Editing a nanobody against altered inheritance of mitochondria protein 41

The target, altered inheritance of mitochondria protein 41 from Saccharomycetales (possibly one domain of it): MFASLRRFQATPGYTQFLQTLKVDLKQAMIAKNGPEKNTIKAIMATLKNREIEGAKQTDASLKKILGKMIKQRKESEQLYRKQNRADLADIELKESAFIQKYSDSIEVEAK

The starting nanobody, numbered sequentially rather than by an antibody scheme: EVQLVESGGGLVQAGGSLRLSCVASGITIDNKYMAWYRQPPGNERDWVATIDGGKASYADSVKGRFTVSRDNAKNTLYLQMNSLEPEDTATYYCWDVNRNIWGQGTLVTVSS

This is the structural model for those sequences.
Amino acid sequence: MFASLRRFQATPGYTQFLQTLKVDLKQAMIAKNGPEKNTIKAIMATLKNREIEGAKQTDASLKKILGKMIKQRKESEQLYRKQNRADLADIELKESAFIQKYSDSIEVEAK
Amino acid sequence: EVQLVESGGGLVQAGGSLRLSCVASGITIDNKYMAWYRQPPGNERDWVATIDGGKASYADSVKGRFTVSRDNAKNTLYLQMNSLEPEDTATYYCWDVNRNIWGQGTLVTVSS
């Protein structure tokens, strides 16, 4: 039997989150929802690269990763609005809202 | 529009050094989660290095030989490659991980 527990110590919440992303990606592709599709792919890519680096696969880790992604989108939105590029700013806003929805679905106990 | 453009690839003898650049436009790279990957001829893309804020991580095969860094004033990510080996021959890609945006790549060929 397999003895390495470090790579298989993902929390149930982490595992369920990955499954939710797979389902949602399929639905976004069917609906041809470009911003949602791109956002889900970015979340998946980010999580995969963090795992390659040895990041913990926990609900707390998910929340932190998603939070940084939201912050990055909000910064870009503000920059595009200053440049009078509402078209690009609105895309950033939509993507941050999709990520926020995922982040809100993750409960992490305080402290 | 967000764009990453790699440069600095070329032909170099084994034991030599090369510095790759990745110039970003449409975003700032300051504090961003960025990576270098490489694709050897006929193979899949392999992780080389990651930089996140001030912390860098490296694949075992390049550790001690390669250094990732960034120059925020030039909005440029660098990969310094020393003690190059023929096995380092690949197309090297810059990646903004959180946005899932890749550059077009720059070819590095290391001759024996």

All structures and outcomes described here were computed, not measured.

The first candidate carried Y33I in CDR1, D52T in CDR2 and D96F in CDR3. Its predicted affinity was severely compromised, and no reliable complex emerged. In the starting design, binder Y33 had hydrogen-bonded to target N49, E53 and the backbone of R50, while binder D52 formed salt bridges with target R50 and K68. Isoleucine lacks the hydroxyl and threonine the charge, so either loss could have mattered. Binder D96 had only grazed target Q72. The starting design remained the incumbent, the best design so far.

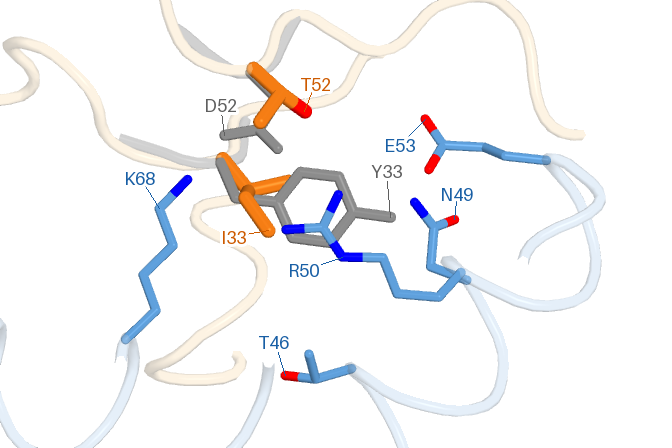
Y33I and D52T overlaid on the earlier pose near target N49, R50, E53 and K68, with old side chains gray, new ones orange and target residues blue. In every panel, a dashed line is a polar contact in that particular model; the text follows the consensus of the predictions, so the two can differ.

The binder bearing K32Y, D52Q and R99D was predicted to stick far less well than the incumbent. Binder K32 had rested against target Q72, and R99, in CDR3, had hydrogen-bonded to target S76 and paired with E92. With two charged pairings disrupted, the nanobody settled into a different pose. There Y32 found no stable partner, Q52 brushed target K74 and Q100, and D99 brushed target K101.

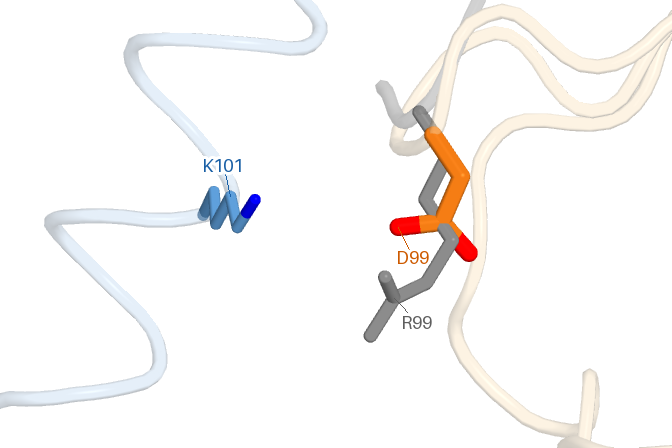
R99D near target K101, with the old binder overlaid on the new pose.

With N31K, Y33R and D96I, affinity was expected to fall steeply. The variant could not be placed with confidence. Binder positions 31 and 96 had contributed little direct contact, so suspicion fell on Y33R, which exchanged a ring lying against target R50 and E53 for a flexible, positive chain that R50 might repel.

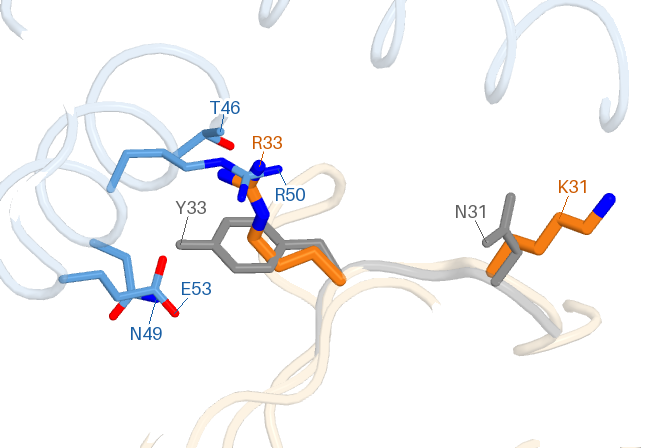
Y33R and N31K, with target T46, N49, R50 and E53.

In modelled binding, the Y33L, T50A and N100I variant was badly impaired. It had no dependable pose. Binder Y33 and T50 had both hydrogen-bonded to target E53, and neither replacement side chain could do so. Binder N100 had lain against target A42 and A45, where a branched isoleucine may have fitted differently.

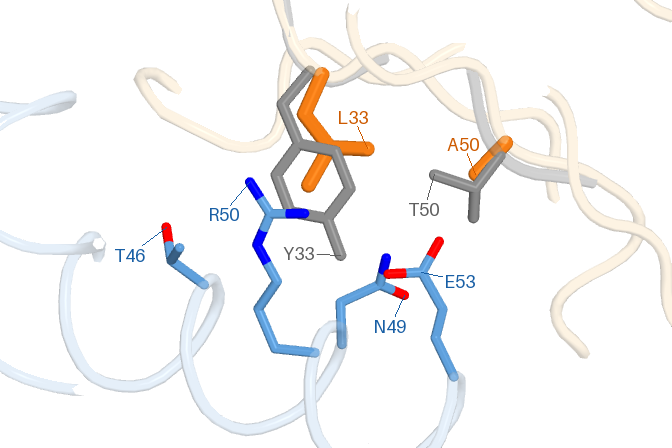
Y33L and T50A, with target T46, N49, R50 and E53.

Given Y33N, V97T and N98K, the next candidate was expected to fall far short of the incumbent. Its placement was uncertain. Asparagine kept polarity at binder position 33 but lacked the reach of tyrosine. In CDR3, V97 had packed against target T46 and N49, and N98 had hydrogen-bonded to T46, touched M69 and bonded through its backbone to R73. A lysine so close to that arginine could have added repulsion.

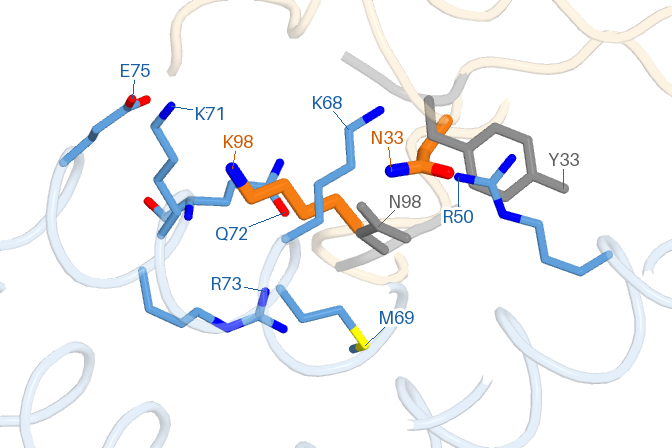
N98K and Y33N, with target R50, K68, M69, Q72 and R73.

In the presence of Y33W alone, predicted binding was greatly diminished. No convincing complex formed, and here a single edit was responsible. Tryptophan is aromatic, but it is bulkier than tyrosine and has no hydroxyl. The site around target N49, R50 and E53 apparently required the shape or hydrogen bonding of tyrosine, beyond simply a ring.

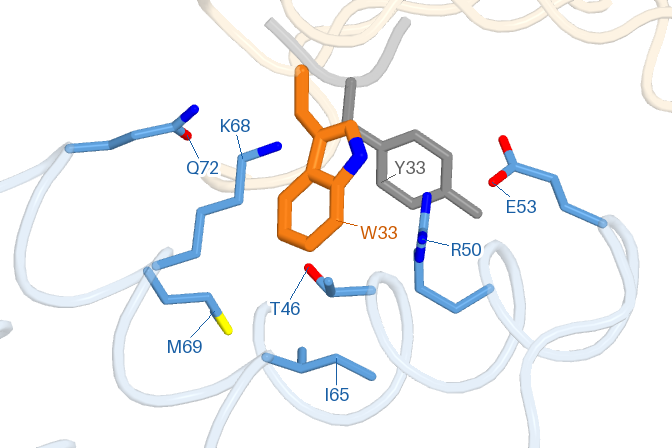
Y33W, with target T46, R50, E53 and K68.

For N31H, N98P and R99K together, predicted affinity was improved. Binder H31 made a backbone hydrogen bond to target Q72, where N31 had had no lasting contact. P98 gave up the hydrogen bond to target T46 but kept the contacts with M69 and R73, and its ring may have stiffened CDR3. K99 lost the bond to target S76 but paired with both E92 and E95, despite lying near the positive R73. Elsewhere, binder T50 gained a hydrogen bond to target N49, and binder V97 lost its backbone bond to T46. No single edit could be credited, and all three were carried forward as the new incumbent.

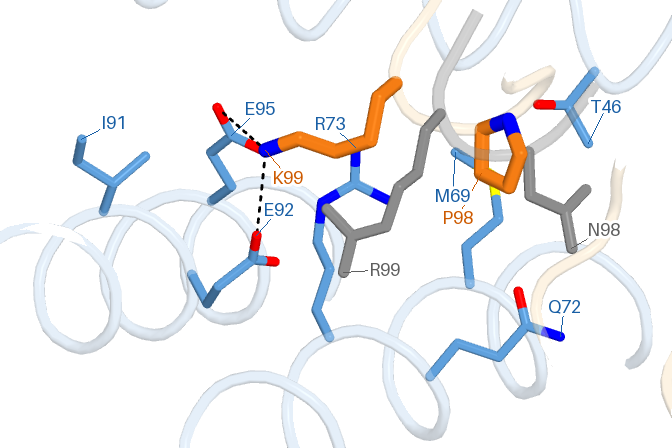
N98P and R99K, with target T46, M69, R73, E92 and E95.

The binder bearing Y33K, D52H and P98L was modelled as holding the target much more weakly than this incumbent. It lacked a trustworthy pose. Lysine removed the ring that had covered target T46, N49, R50 and E53. Histidine gave up the charge that had engaged target R50 and K68, at a position that also hydrogen-bonded to Q72. Leucine removed proline's restraint on the loop beside target M69.

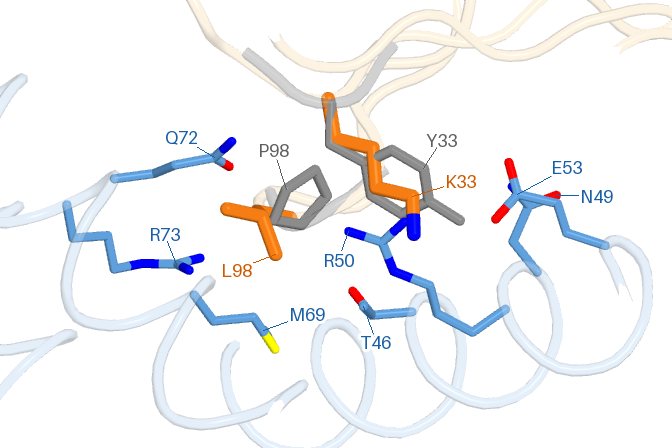
Y33K and P98L, with target N49, R50, E53, M69 and R73.

With G26E in CDR1, affinity was expected to hold roughly steady. The glycine had only skimmed target Y80 and L88, whereas the glutamate formed a salt bridge with R85 in a target loop. An exposed ion pair competes with water, which may explain why it brought no clear gain. The edit was not kept.

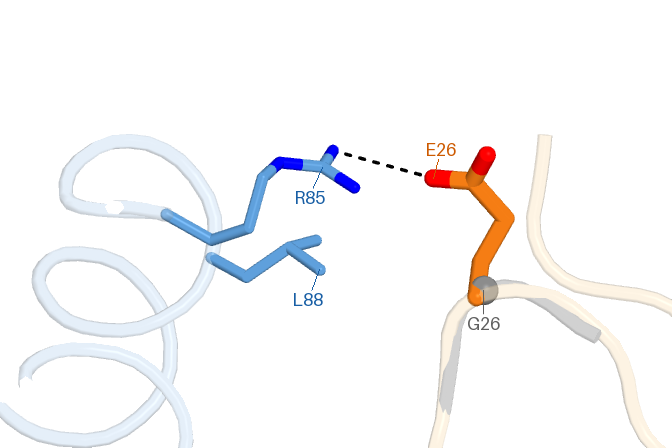
G26E, with target R85 and L88.

The T50F, V97L and P98M variant was heavily impaired in predicted binding. No secure placement was found. Phenylalanine could not reproduce the hydrogen bonds from binder T50 to target N49 and E53. The other edits put longer side chains where V97 had met target T46 and P98 had met M69, so crowding was also plausible.

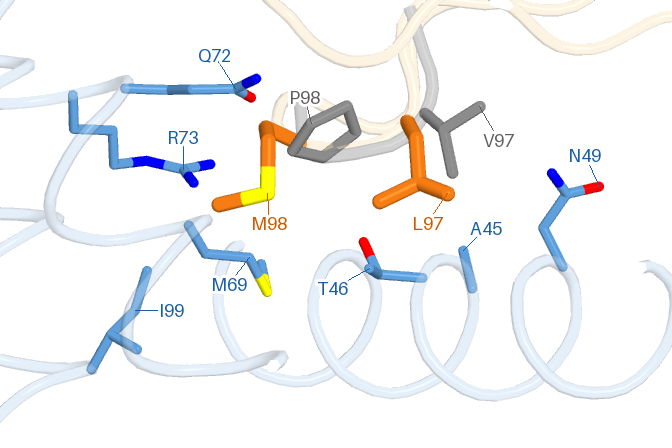
P98M and V97L, with target T46, N49, M69 and R73.

Given G26A, Y33L and S57T, binding was expected to lie well below the incumbent's. The pose was unreliable. Binder G26 and the CDR2 residue S57, which just reached target E53, were peripheral and changed only modestly. The likeliest cause was Y33L, which kept hydrophobic bulk but could not hydrogen-bond to target N49 or E53.

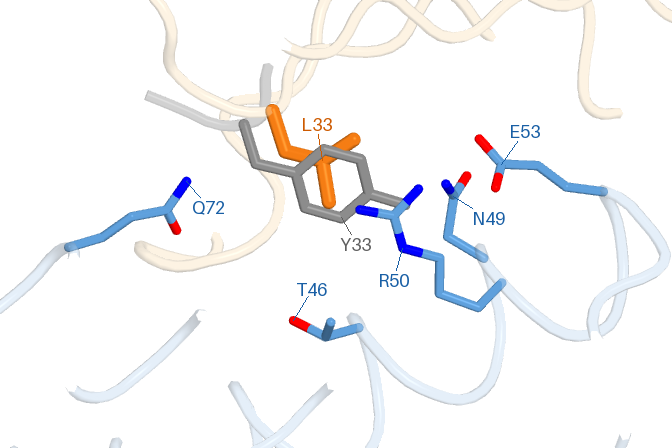
Y33L, with target T46, N49, R50 and E53.

In the presence of Y33Q, D52G and P98L, computed binding was sharply reduced. Again the complex was poorly defined. Glutamine could offer hydrogen bonds but not the flat packing face of tyrosine. Glycine left target R50 and K68 without their acidic partner, and leucine altered the loop at M69 and R73. Any of these could have contributed.

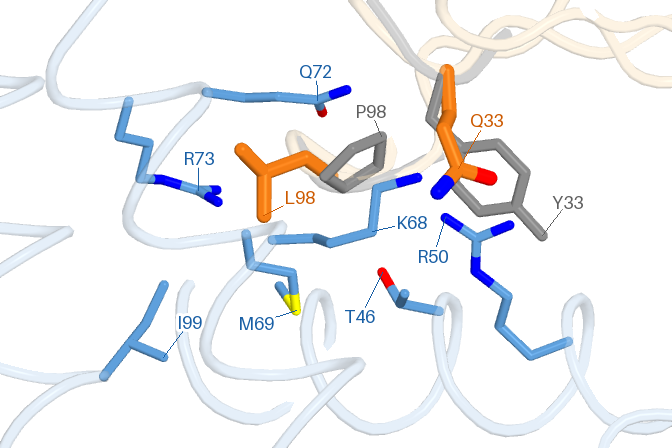
Y33Q and P98L, with target R50, K68, M69 and R73.

For K99L alone, predicted affinity was strongly compromised. The salt bridges to target E92 and E95 disappeared, and leucine made only glancing contact with R73 and E95. Relieving the like-charge encounter with R73 evidently did not compensate. This acidic patch seemed to call for a positive side chain, as both arginine and lysine had provided.

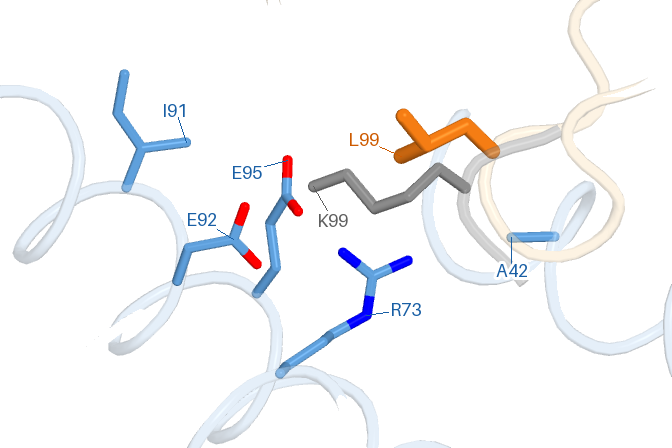
K99L, with target R73, E92 and E95.

The binder bearing I27F, D52Y and S57Y was predicted to stick much less well than the incumbent. It could not be positioned reliably. Binder I27 and S57 had been marginal contacts, at target Y80 and E53 respectively. D52Y removed the salt bridges to target R50 and K68, and two new rings in CDR2 may also have been hard to accommodate.

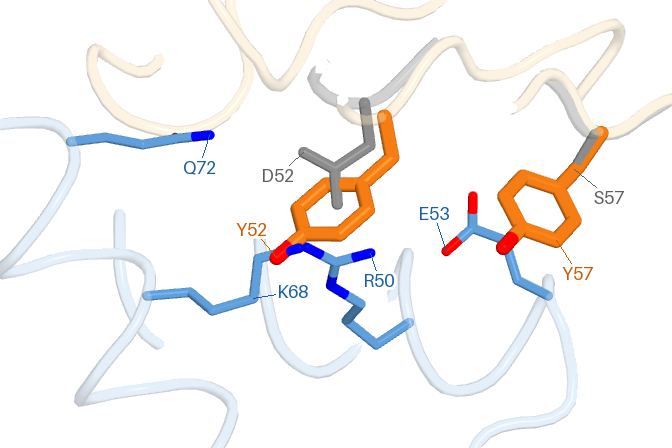
D52Y and S57Y, with target R50, E53, K68 and Q72.

With G26I, V97D and K99R, affinity was expected to drop markedly. No pose could be trusted. Arginine at binder position 99 had already paired with target E92 in the starting design, and position 26 lay at the rim. V97D was therefore the leading suspect, since it put a charge where valine had packed against target T46.

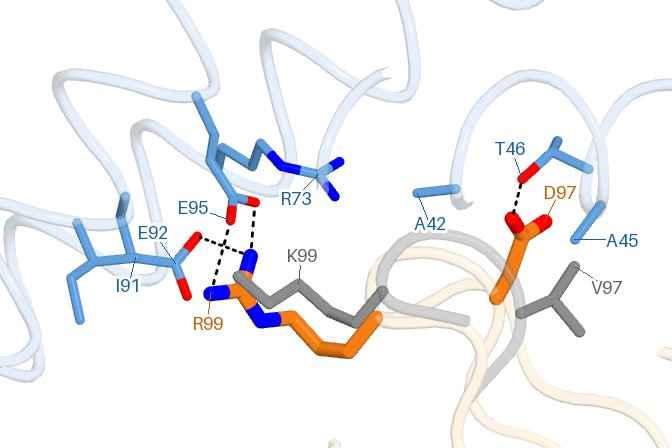
K99R and V97D, with target T46, R73, E92 and E95.

In modelled binding, the G26R variant was improved. Where glycine had skimmed target Y80 and L88, arginine lay near the like-charged R85, and binder N100 lost its contact with target A45. These contacts did not explain the gain. The edit was kept.

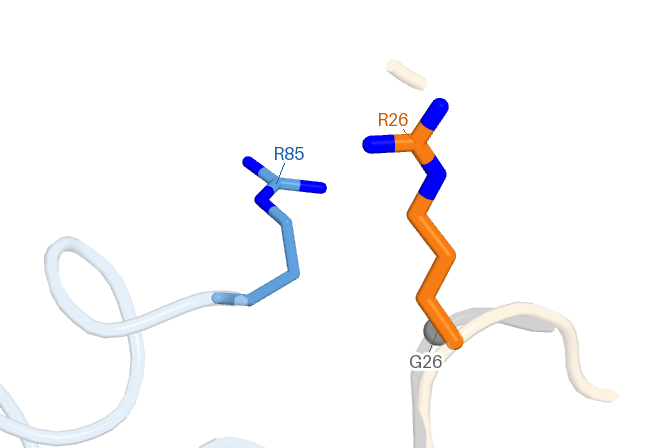
G26R near target R85, with the old binder overlaid on the new pose.

That candidate was the best overall. Carrying G26R, N31H, N98P and R99K, it had a confidently modelled interface and was predicted to bind far better than the starting design.

Its sequence was: EVQLVESGGGLVQAGGSLRLSCVASRITIDHKYMAWYRQPPGNERDWVATIDGGKASYADSVKGRFTVSRDNAKNTLYLQMNSLEPEDTATYYCWDVPKNIWGQGTLVTVSS

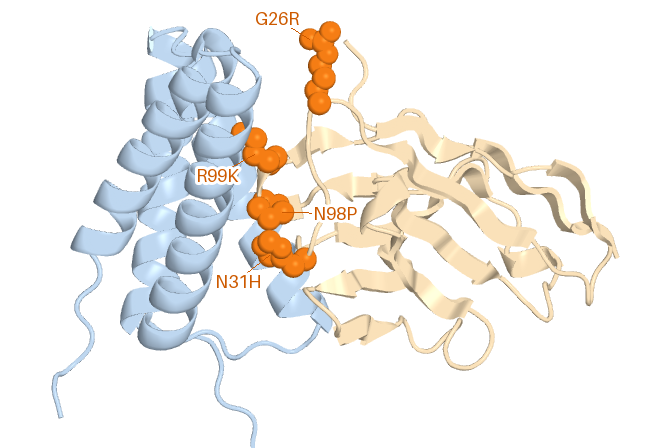
The final complex, with the target pale blue, the binder pale orange and the side chains that differ from the start as orange spheres.

The predictions favored a binder anchored on the target helix bearing T46, N49, R50 and E53. Binder Y33 packed and hydrogen-bonded there, supported by polar contacts from Y37 and T50 and packing from W47, W95 and V97. Every candidate that replaced Y33 fared much worse, although only Y33W was tested alone. Two charged contacts were also favored: aspartate at binder position 52 for target R50 and K68, inferred from combined edits, and a positive residue at binder position 99 for target E92 and E95, supported directly by K99L. Compact residues at binder positions 97 and 98 appeared to suit target T46 and M69. At position 26, arginine was favored, while a glutamate salt bridge made little difference. The changes to avoid, by these predictions, were replacing the tyrosine, removing either charge and, less certainly, adding bulk or charge at binder positions 50, 97 and 98.